# Design review: a minibinder against CheW

The target is the chemotaxis protein CheW from Cyanophyceae.

Target sequence: MATSLDPKLPVSSMLAAASLDFLSPELPPPDNRERLLRVHLSLQDSALLPLKHTTEVIRVNGEDILPIPEMPDCVLGICNWRGEMLWLIDVSHLVGLSPLSWRKQGTATPFVVVTESDEQALGLLVMQVEEVEFHSLENLQAPTLGLLSPGLMPFVLGVLPNSGTPVLDVLAIAQHHFE

Starting binder sequence: MTYEEVVKRLGPLTELLAERLIRFSDERVERLRRIYLDYFRRKGAEIGYDEIRALFEYVKEQKS

This is the structural model for those sequences.
């Protein structure tokens, strides 16, 4: 009797490992895909956010946002997030799409994707959050101006080869000179 | 609290806010200070209260 254990080891665990090797004589390549969160910037425009920069997804009531006067219109203001201050950016407005209607009567509260880069957090308001997808960032293509909104160009790592979906550059957004 | 600590705690747009406040009239800056401090007092954001106060102290020093 082996002291069986873990992954490989209760017979089912070992069978799973053995089956993978048996079914694929060449070792599978290492998975080089990253987890990306699909979000909607409008009813018709979606984008992907690298999950490695995402801390959580929350909703924020409009009454809990302190607007900051004289800031660019895409800067919605600040809110309290887990006892810390969080700046909120309307990503749709930032990239030249229609501003989100988060204060309009009868409109659902938008989602805030809390991102983190360089030890600072930034809240990105988006219309909708869908699911996590797996994609290779090595295969991103340069965006094509006629196919991608010009306002998105400074804020993308690239676009997916088949769908043209932009992958957002969280660091570029966080470092943007909002003036 | 130093300005560097304020920027770290309030986040990446804090320097833009400071630059705008420095350009405003003293009367406008004082009105905004009261609005912001009242907001943080009412919402219980204790970390934000001290940071916002320090930001406005920095702005006052820069305008003198």
């Amino acid at each position: 009797m082996a002291t069986s254990l873990d992954p490989k080891l209760p017979v089912s665990s070992m069978l799973a490992a053995a089956s993978l090797d048996f079914l694929s004589p060449e070792l599978p390549p290492p998975d080089n895909r990253e987890r990306l969160l699909r979000v909607h910037l409008s009813l018709q425009d979606s984008a992907l956010l690298p999950l490695k920069h995402t801390t959580e997804v929350i909703r924020v009531n409009g009454e809990d946002i302190l607007p900051i006067p004289e800031m660019p219109d895409c800067v919605l203001g600040i809110c309290n997030w887990r006892g810390e201050m969080l700046w909120l950016i309307d990503v749709s407005h930032l990239v030249g799409l229609s501003p989100l209607s988060w204060r309009k009567q009868g409109t659902a509260t938008p989602f805030v994707v809390v991102t983190e880069s360089d030890e600072q957090a930034l809240g990105l308001l988006v219309m909708q959050v869908e699911e996590v997808e797996f994609h290779s960032l090595e295969n991103l293509q340069a965006p094509t101006l006629g196919l991608l909104s010009p306002g998105l160009m400074p804020f993308v790592l690239g676009v997916l080869p088949n769908s043209g979906t932009p992958v957002l550059d969280v660091l570029a957004i966080a470092q943007h000179h909002f003036e | 609290m130093t300005y560097e600590e304020v920027v770290k705690r309030l986040g990446p747009l804090t320097e833009l806010l400071a630059e705008r406040l420095i350009r405003f009239s003293d009367e406008r800056v004082e009105r905004l200070r009261r609005i912001y401090l009242d907001y943080f007092r009412r919402k219980g954001a204790e970390i934000g209260y001290d940071e916002i106060r320090a930001l406005f102290e920095y702005v006052k020093e820069q305008k003198s």

All structures and all shifts in binding described here are computed, and none has been checked by experiment.

## 1. Pro12Met

Pro12Met sharply lowers predicted affinity relative to the starting design, the first parent. Pro12, in the binder's second helix, rests against target Gln120, whereas the variant cannot be placed reliably. Proline restricts the backbone and takes little room, and a long, flexible methionine may forfeit both advantages.

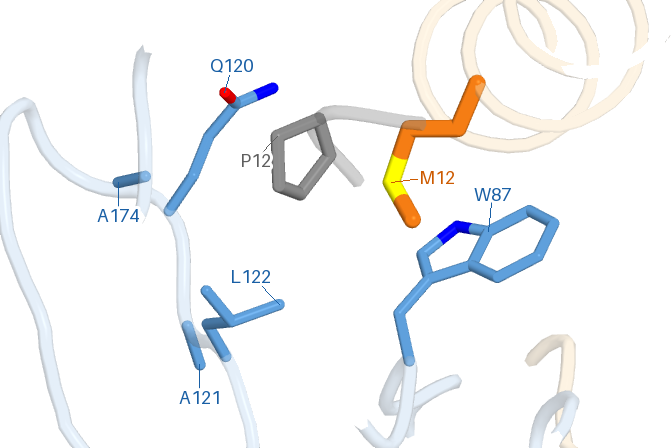
Pro12Met overlaid on the parent's pose, with the old side chain gray, the new one orange, and target residues including Trp87, Gln120 and Leu122 blue. These views use one predicted model apiece and draw its polar contacts as dashes; only those that persist from model to model count as bonds in the text.

## 2. Pro12Glu

With Pro12Glu, predicted affinity again falls steeply. The parent's packing against target Gln120 gives way to an uncertain binding mode. Since charged and hydrophobic replacements fare alike, losing proline probably matters more than polarity.

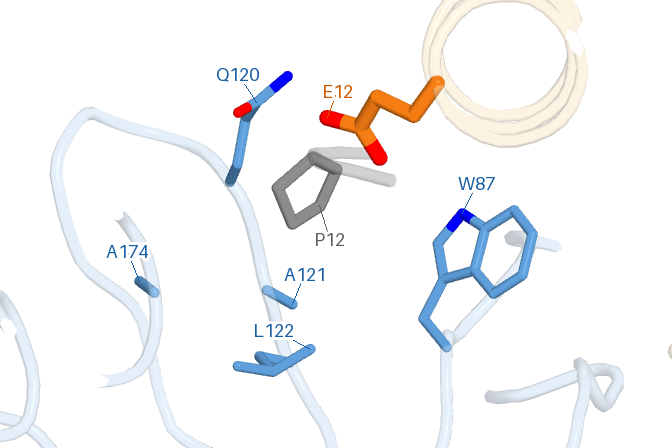
Pro12Glu overlaid on the parent's pose near target Trp87, Gln120 and Leu122.

## 3. Thr14Ile

Thr14Ile causes a large drop in predicted affinity. This second-helix threonine only grazes target Trp87, and the variant has no dependable pose, so the contacts explain little. The hydroxyl may matter, or isoleucine may be too bulky.

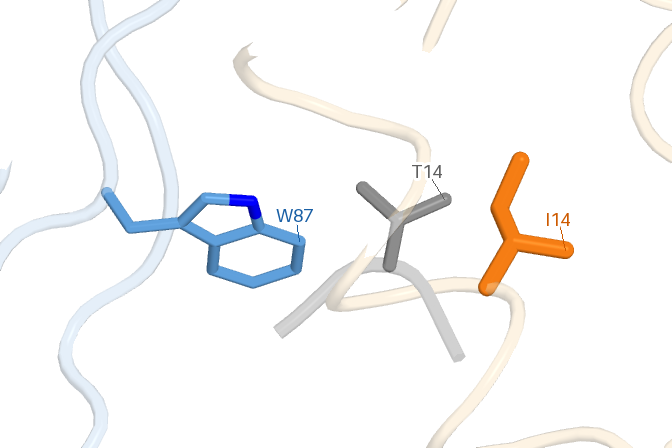
Thr14Ile overlaid on the parent's pose beside target Trp87.

## 4. Leu13Ala

Predicted affinity falls with Leu13Ala. From the second helix, Leu13 reaches into a hydrophobic patch formed by target Val75, Trp87 and Phe178. The variant's placement is uncertain, but alanine's single methyl group would likely leave that patch underfilled.

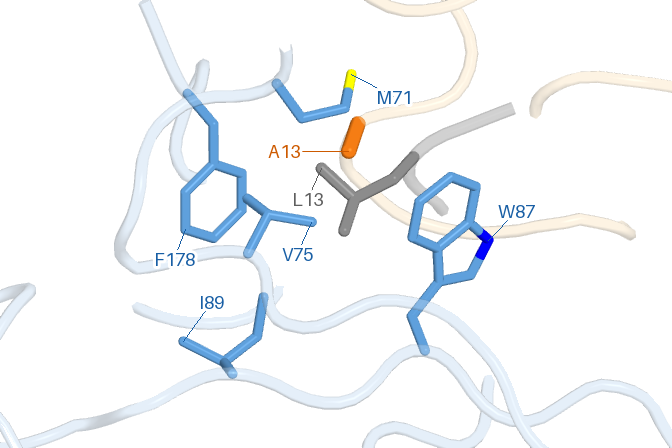
Leu13Ala among target Met71, Val75, Trp87, Ile89 and Phe178.

## 5. Pro12Ile

Pro12Ile brings predicted affinity far below the parent's. Where proline meets target Gln120, isoleucine yields no reliable arrangement. Its branched hydrocarbon apparently cannot stand in for the compact ring.

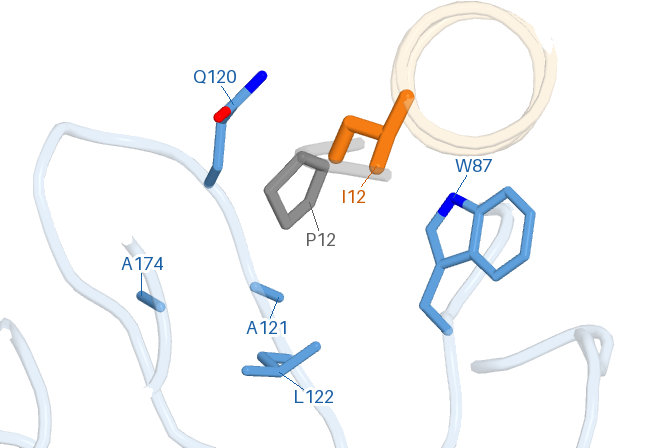
Pro12Ile overlaid on the parent's pose near target Trp87, Gln120 and Leu122.

## 6. Tyr36Arg

Tyr36Arg reduces predicted affinity. In the binder's third helix, Tyr36 lies against target Leu66, Ile68 and Pro69. The variant does not dock convincingly, plausibly because a charged side chain covers this nonpolar surface less well than an aromatic ring.

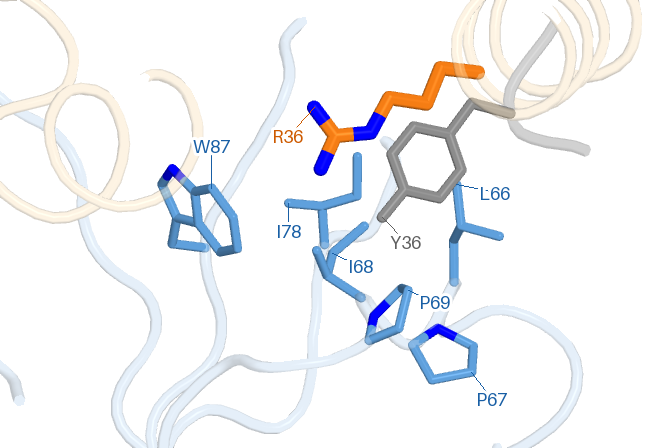
Tyr36Arg with nearby target residues including Leu66, Ile68 and Pro69.

## 7. Arg28Ala

With Arg28Ala, predicted affinity declines. Arg28, also in the third helix, leans on target Glu70 and forms a salt bridge with it. Alanine has neither the reach nor the charge, a likely cause of the decline, although the variant's pose is unresolved.

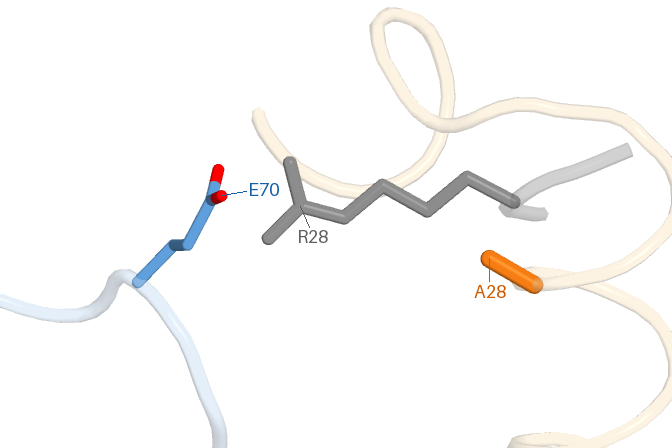
Arg28Ala beside target Glu70.

## 8. Lys8Asn

Lys8Asn leaves predicted affinity about the same. The first-helix lysine brushes target Glu119 and Gln120, and asparagine brushes only Gln120. Elsewhere, binder Ile47 gains packing against target Glu84. These differences bring no net benefit, and the parent stays.

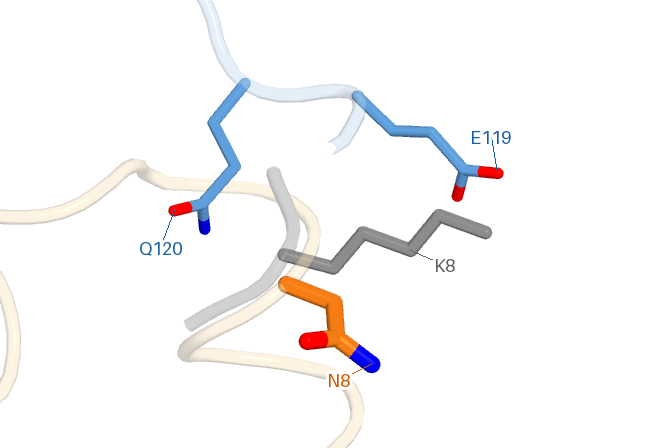
Lys8Asn near target Glu119 and Gln120.

## 9. Phe24Ser

Predicted affinity holds steady with Phe24Ser. Serine gives up this binder loop residue's packing against target Glu70, while binder Tyr36 gains a hydrogen bond to that glutamate. The two effects may cancel, or both may be minor. The substitution is not retained.

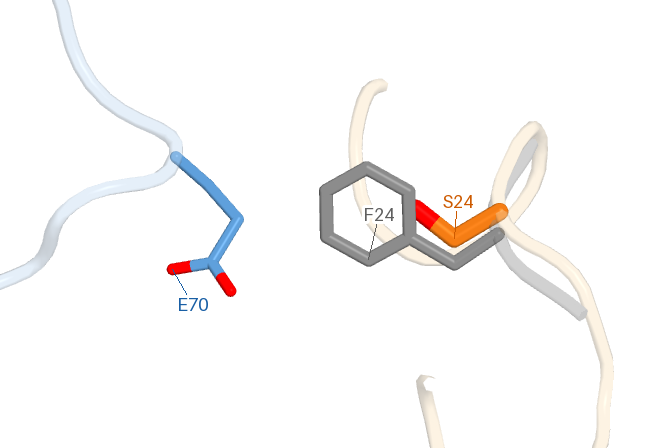
Phe24Ser beside target Glu70.

## 10. Leu32Glu

Leu32Glu raises predicted affinity sharply, and this variant becomes the parent. Leucine and glutamate both pack against target Pro69 from the third helix. The new contacts lie elsewhere: binder Ile35 meets target Leu66, and binder Ala45 meets target Gly83. The binder may settle differently on the surface, but the glutamate's own contacts do not explain so large a gain.

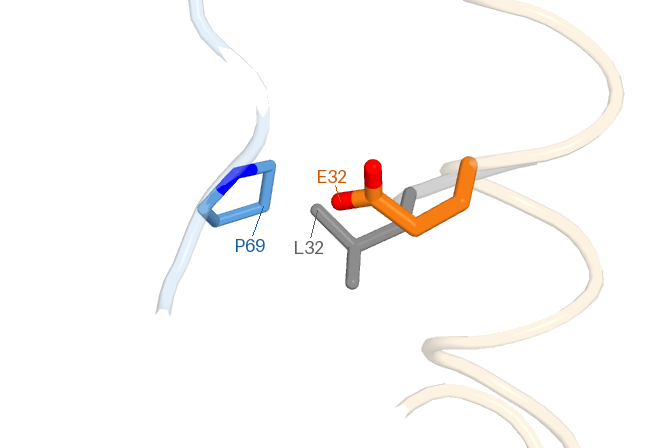
Leu32Glu next to target Pro69.

## 11. Pro12Ile

On the parent carrying Leu32Glu, Pro12Ile again cuts predicted affinity heavily. Pro12 here touches target Leu122 as well as Gln120, and the variant has no trustworthy placement. The improvement in the third helix evidently does not relieve the dependence on proline.

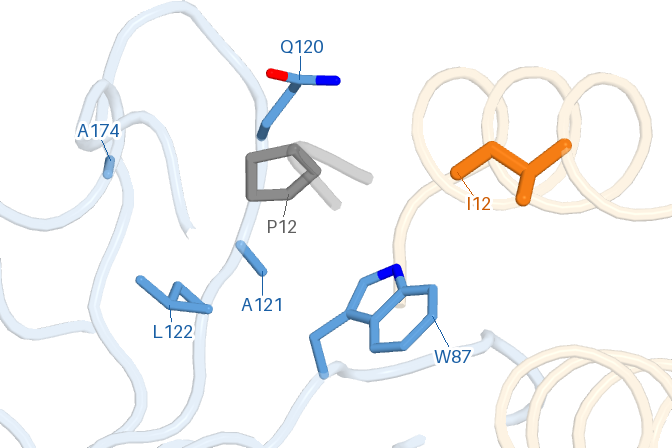
Pro12Ile overlaid on the updated parent's pose near target Trp87, Gln120 and Leu122.

## 12. Lys60Arg

Lys60Arg makes no appreciable difference to predicted affinity. Neither side chain keeps contact with the target from this fourth-helix position, and the positive charge is conserved. Lys60 stays.

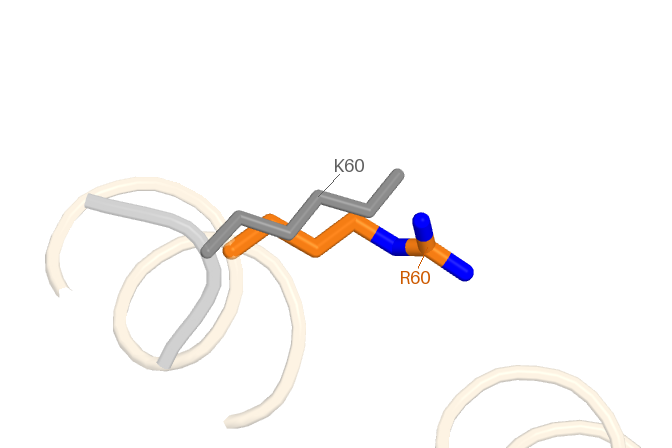
Lys60Arg, with no target residue close enough to show.

## 13. Tyr39Arg

Predicted affinity is essentially unchanged by Tyr39Arg. The third-helix tyrosine hydrogen-bonds to the backbone of target Asp64 and Asn80 and packs against Leu66 and Cys79. Arginine keeps the Leu66 contact and bonds to the backbone of target Ile65 instead.

Farther away, binder Arg9 gains salt bridges to target Glu84 and Glu116 and a hydrogen bond to the Glu119 backbone. Backbone hydrogen bonds from binder Val7 and Lys8 to target Gln120, and from binder Leu10 to target Trp87, disappear. The exchange appears roughly even, and the parent keeps Tyr39.

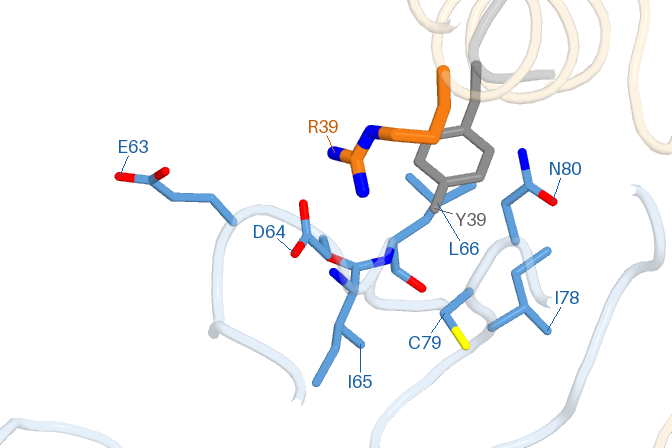
Tyr39Arg among target residues including Asp64, Ile65, Leu66 and Asn80.

## 14. Arg20Ile

With Arg20Ile, predicted affinity rises, and the substitution joins Leu32Glu in the parent. Isoleucine preserves the second helix's packing against target Glu70 and Met71 but loses arginine's hydrogen bond to the Glu70 backbone. Binder Phe24 gains contact with target Pro69, while binder Leu13 and Leu16 lose contact with target Met71 and Pro72, respectively. A compact hydrophobic residue may suit the surface near Met71 better than a flexible charged one, which is costly to shield from water.

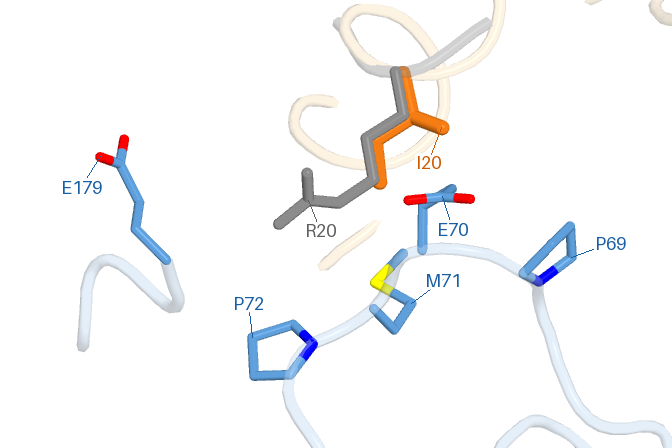
Arg20Ile near target Pro69, Glu70, Met71 and Pro72.

## 15. Gly11Tyr

A steep fall in predicted affinity follows Gly11Tyr. Gly11 sits in the binder's loop just before Pro12, lightly touching target Trp87 and Gln120, and the variant finds no convincing pose. Tyrosine may crowd these neighbors or disfavor a turn that glycine adopts easily.

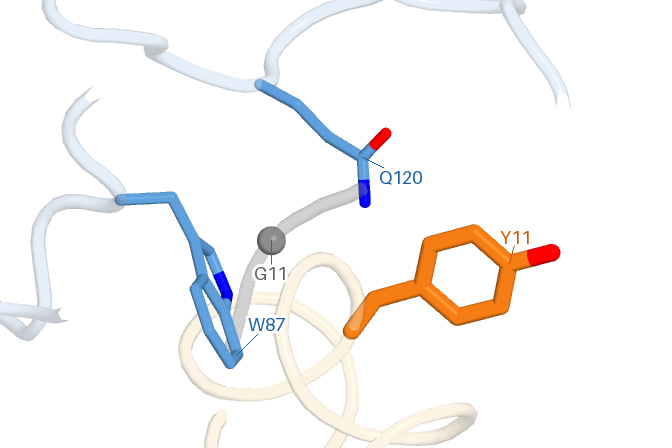
Gly11Tyr overlaid on the parent's pose beside target Trp87 and Gln120.

## 16. Glu46Thr

Glu46Thr leaves predicted affinity level and is not carried forward. The fourth-helix glutamate only skims target Gly83, and threonine makes no lasting contact, so little seems to be at stake.

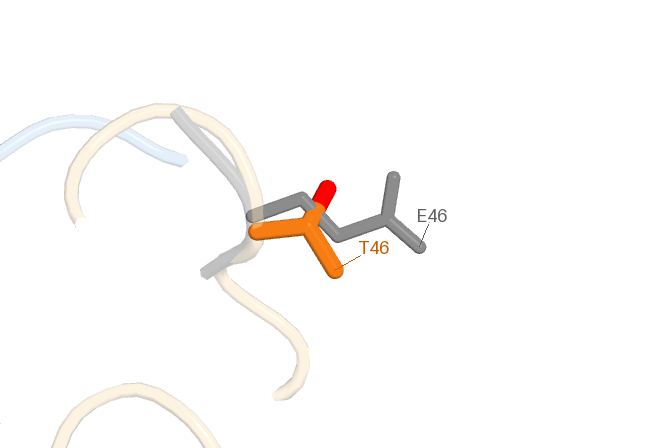
Glu46Thr, with no target residue near enough to draw.

## 17. Ile47Arg

Ile47Arg increases predicted affinity and enters the parent. In the fourth helix, isoleucine scarcely reaches target Gly83 and Glu84. Arginine packs against Glu84 and forms a salt bridge with it, while its backbone hydrogen-bonds to that of Gly83.

Binder Arg9 also gains packing and a salt bridge with Glu84, plus a hydrogen bond to the target Met85 backbone. Binder Val7 and Lys8 lose their backbone bonds to target Gln120, as does binder Leu10 to target Trp87. A similar rearrangement brings no gain in Tyr39Arg, which suggests that Arg47's own contacts account for much of the rise.

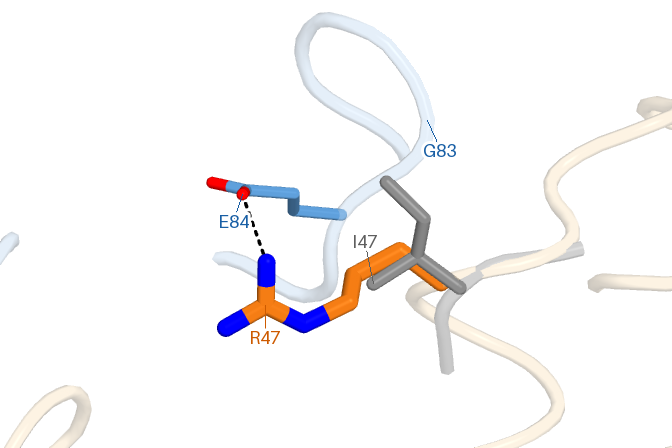
Ile47Arg beside target Gly83 and Glu84.

## 18. Glu5Gln

With Glu5Gln, predicted affinity stays about where it is. Neither residue engages the target steadily from this first-helix position, so the charge seems unimportant to the interface. The parent is unchanged.

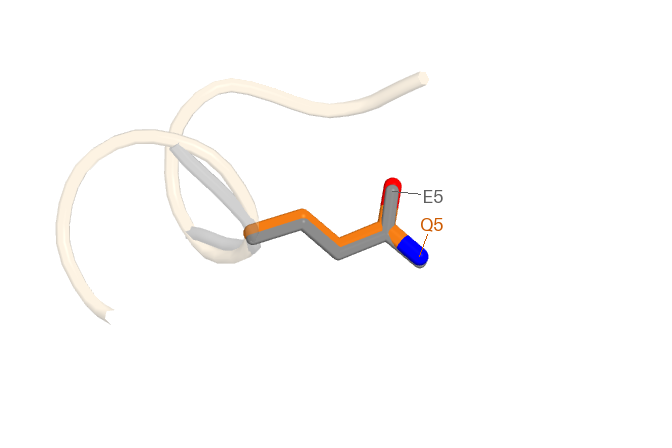
Glu5Gln, with no target residue within drawing range.

## The final design and what the predictions favor

The best design is variant 17, Arg20Ile + Leu32Glu + Ile47Arg, with a confidently modelled interface and a predicted affinity far above that of the start.

Final binder sequence: MTYEEVVKRLGPLTELLAEILIRFSDERVERERRIYLDYFRRKGAERGYDEIRALFEYVKEQKS

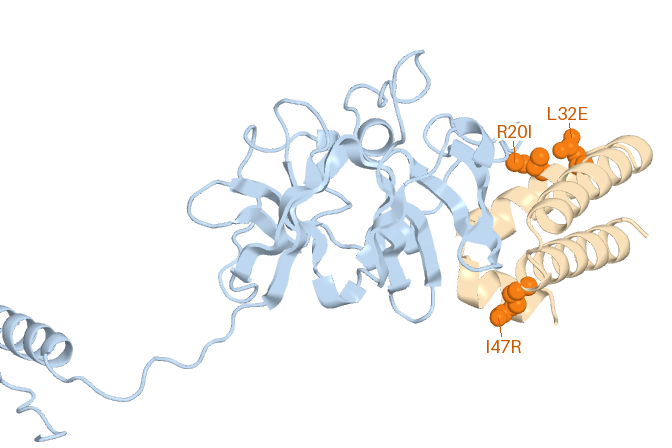
The final complex, with the target pale blue, the binder pale orange, and the side chains introduced by Arg20Ile + Leu32Glu + Ile47Arg as orange spheres.

The predictions favor a hydrophobic center. In the final model, binder Leu10, Leu13 and Leu17 gather around target Trp87, with Leu13 also reaching Val75, Ile89 and Phe178, while binder Tyr36 covers target Leu66 and Ile68. Binder Leu16 and Phe40 extend this surface. Of these positions, only 13 and 36 are tested by substitution, and they appear to need a sizable aliphatic side chain and an aromatic one, respectively.

Around that center, the models favor isoleucine at binder position 20 against target Glu70, glutamate at 32 beside target Pro69 for reasons that remain unclear, and arginine at 47 paired with target Glu84. Binder positions 5, 8, 24, 39, 46 and 60 each tolerate the one replacement tried, without gain.

The largest predicted losses cluster where the binder's second helix begins, favoring retention of Gly11, Pro12 and Thr14, the last of which hydrogen-bonds to target Trp87 in the final model. The predictions argue against larger side chains there, against shortening Leu13 or placing arginine at 36, and against trimming Arg28, although its salt bridge to target Glu70 in the starting design is absent from the final interface.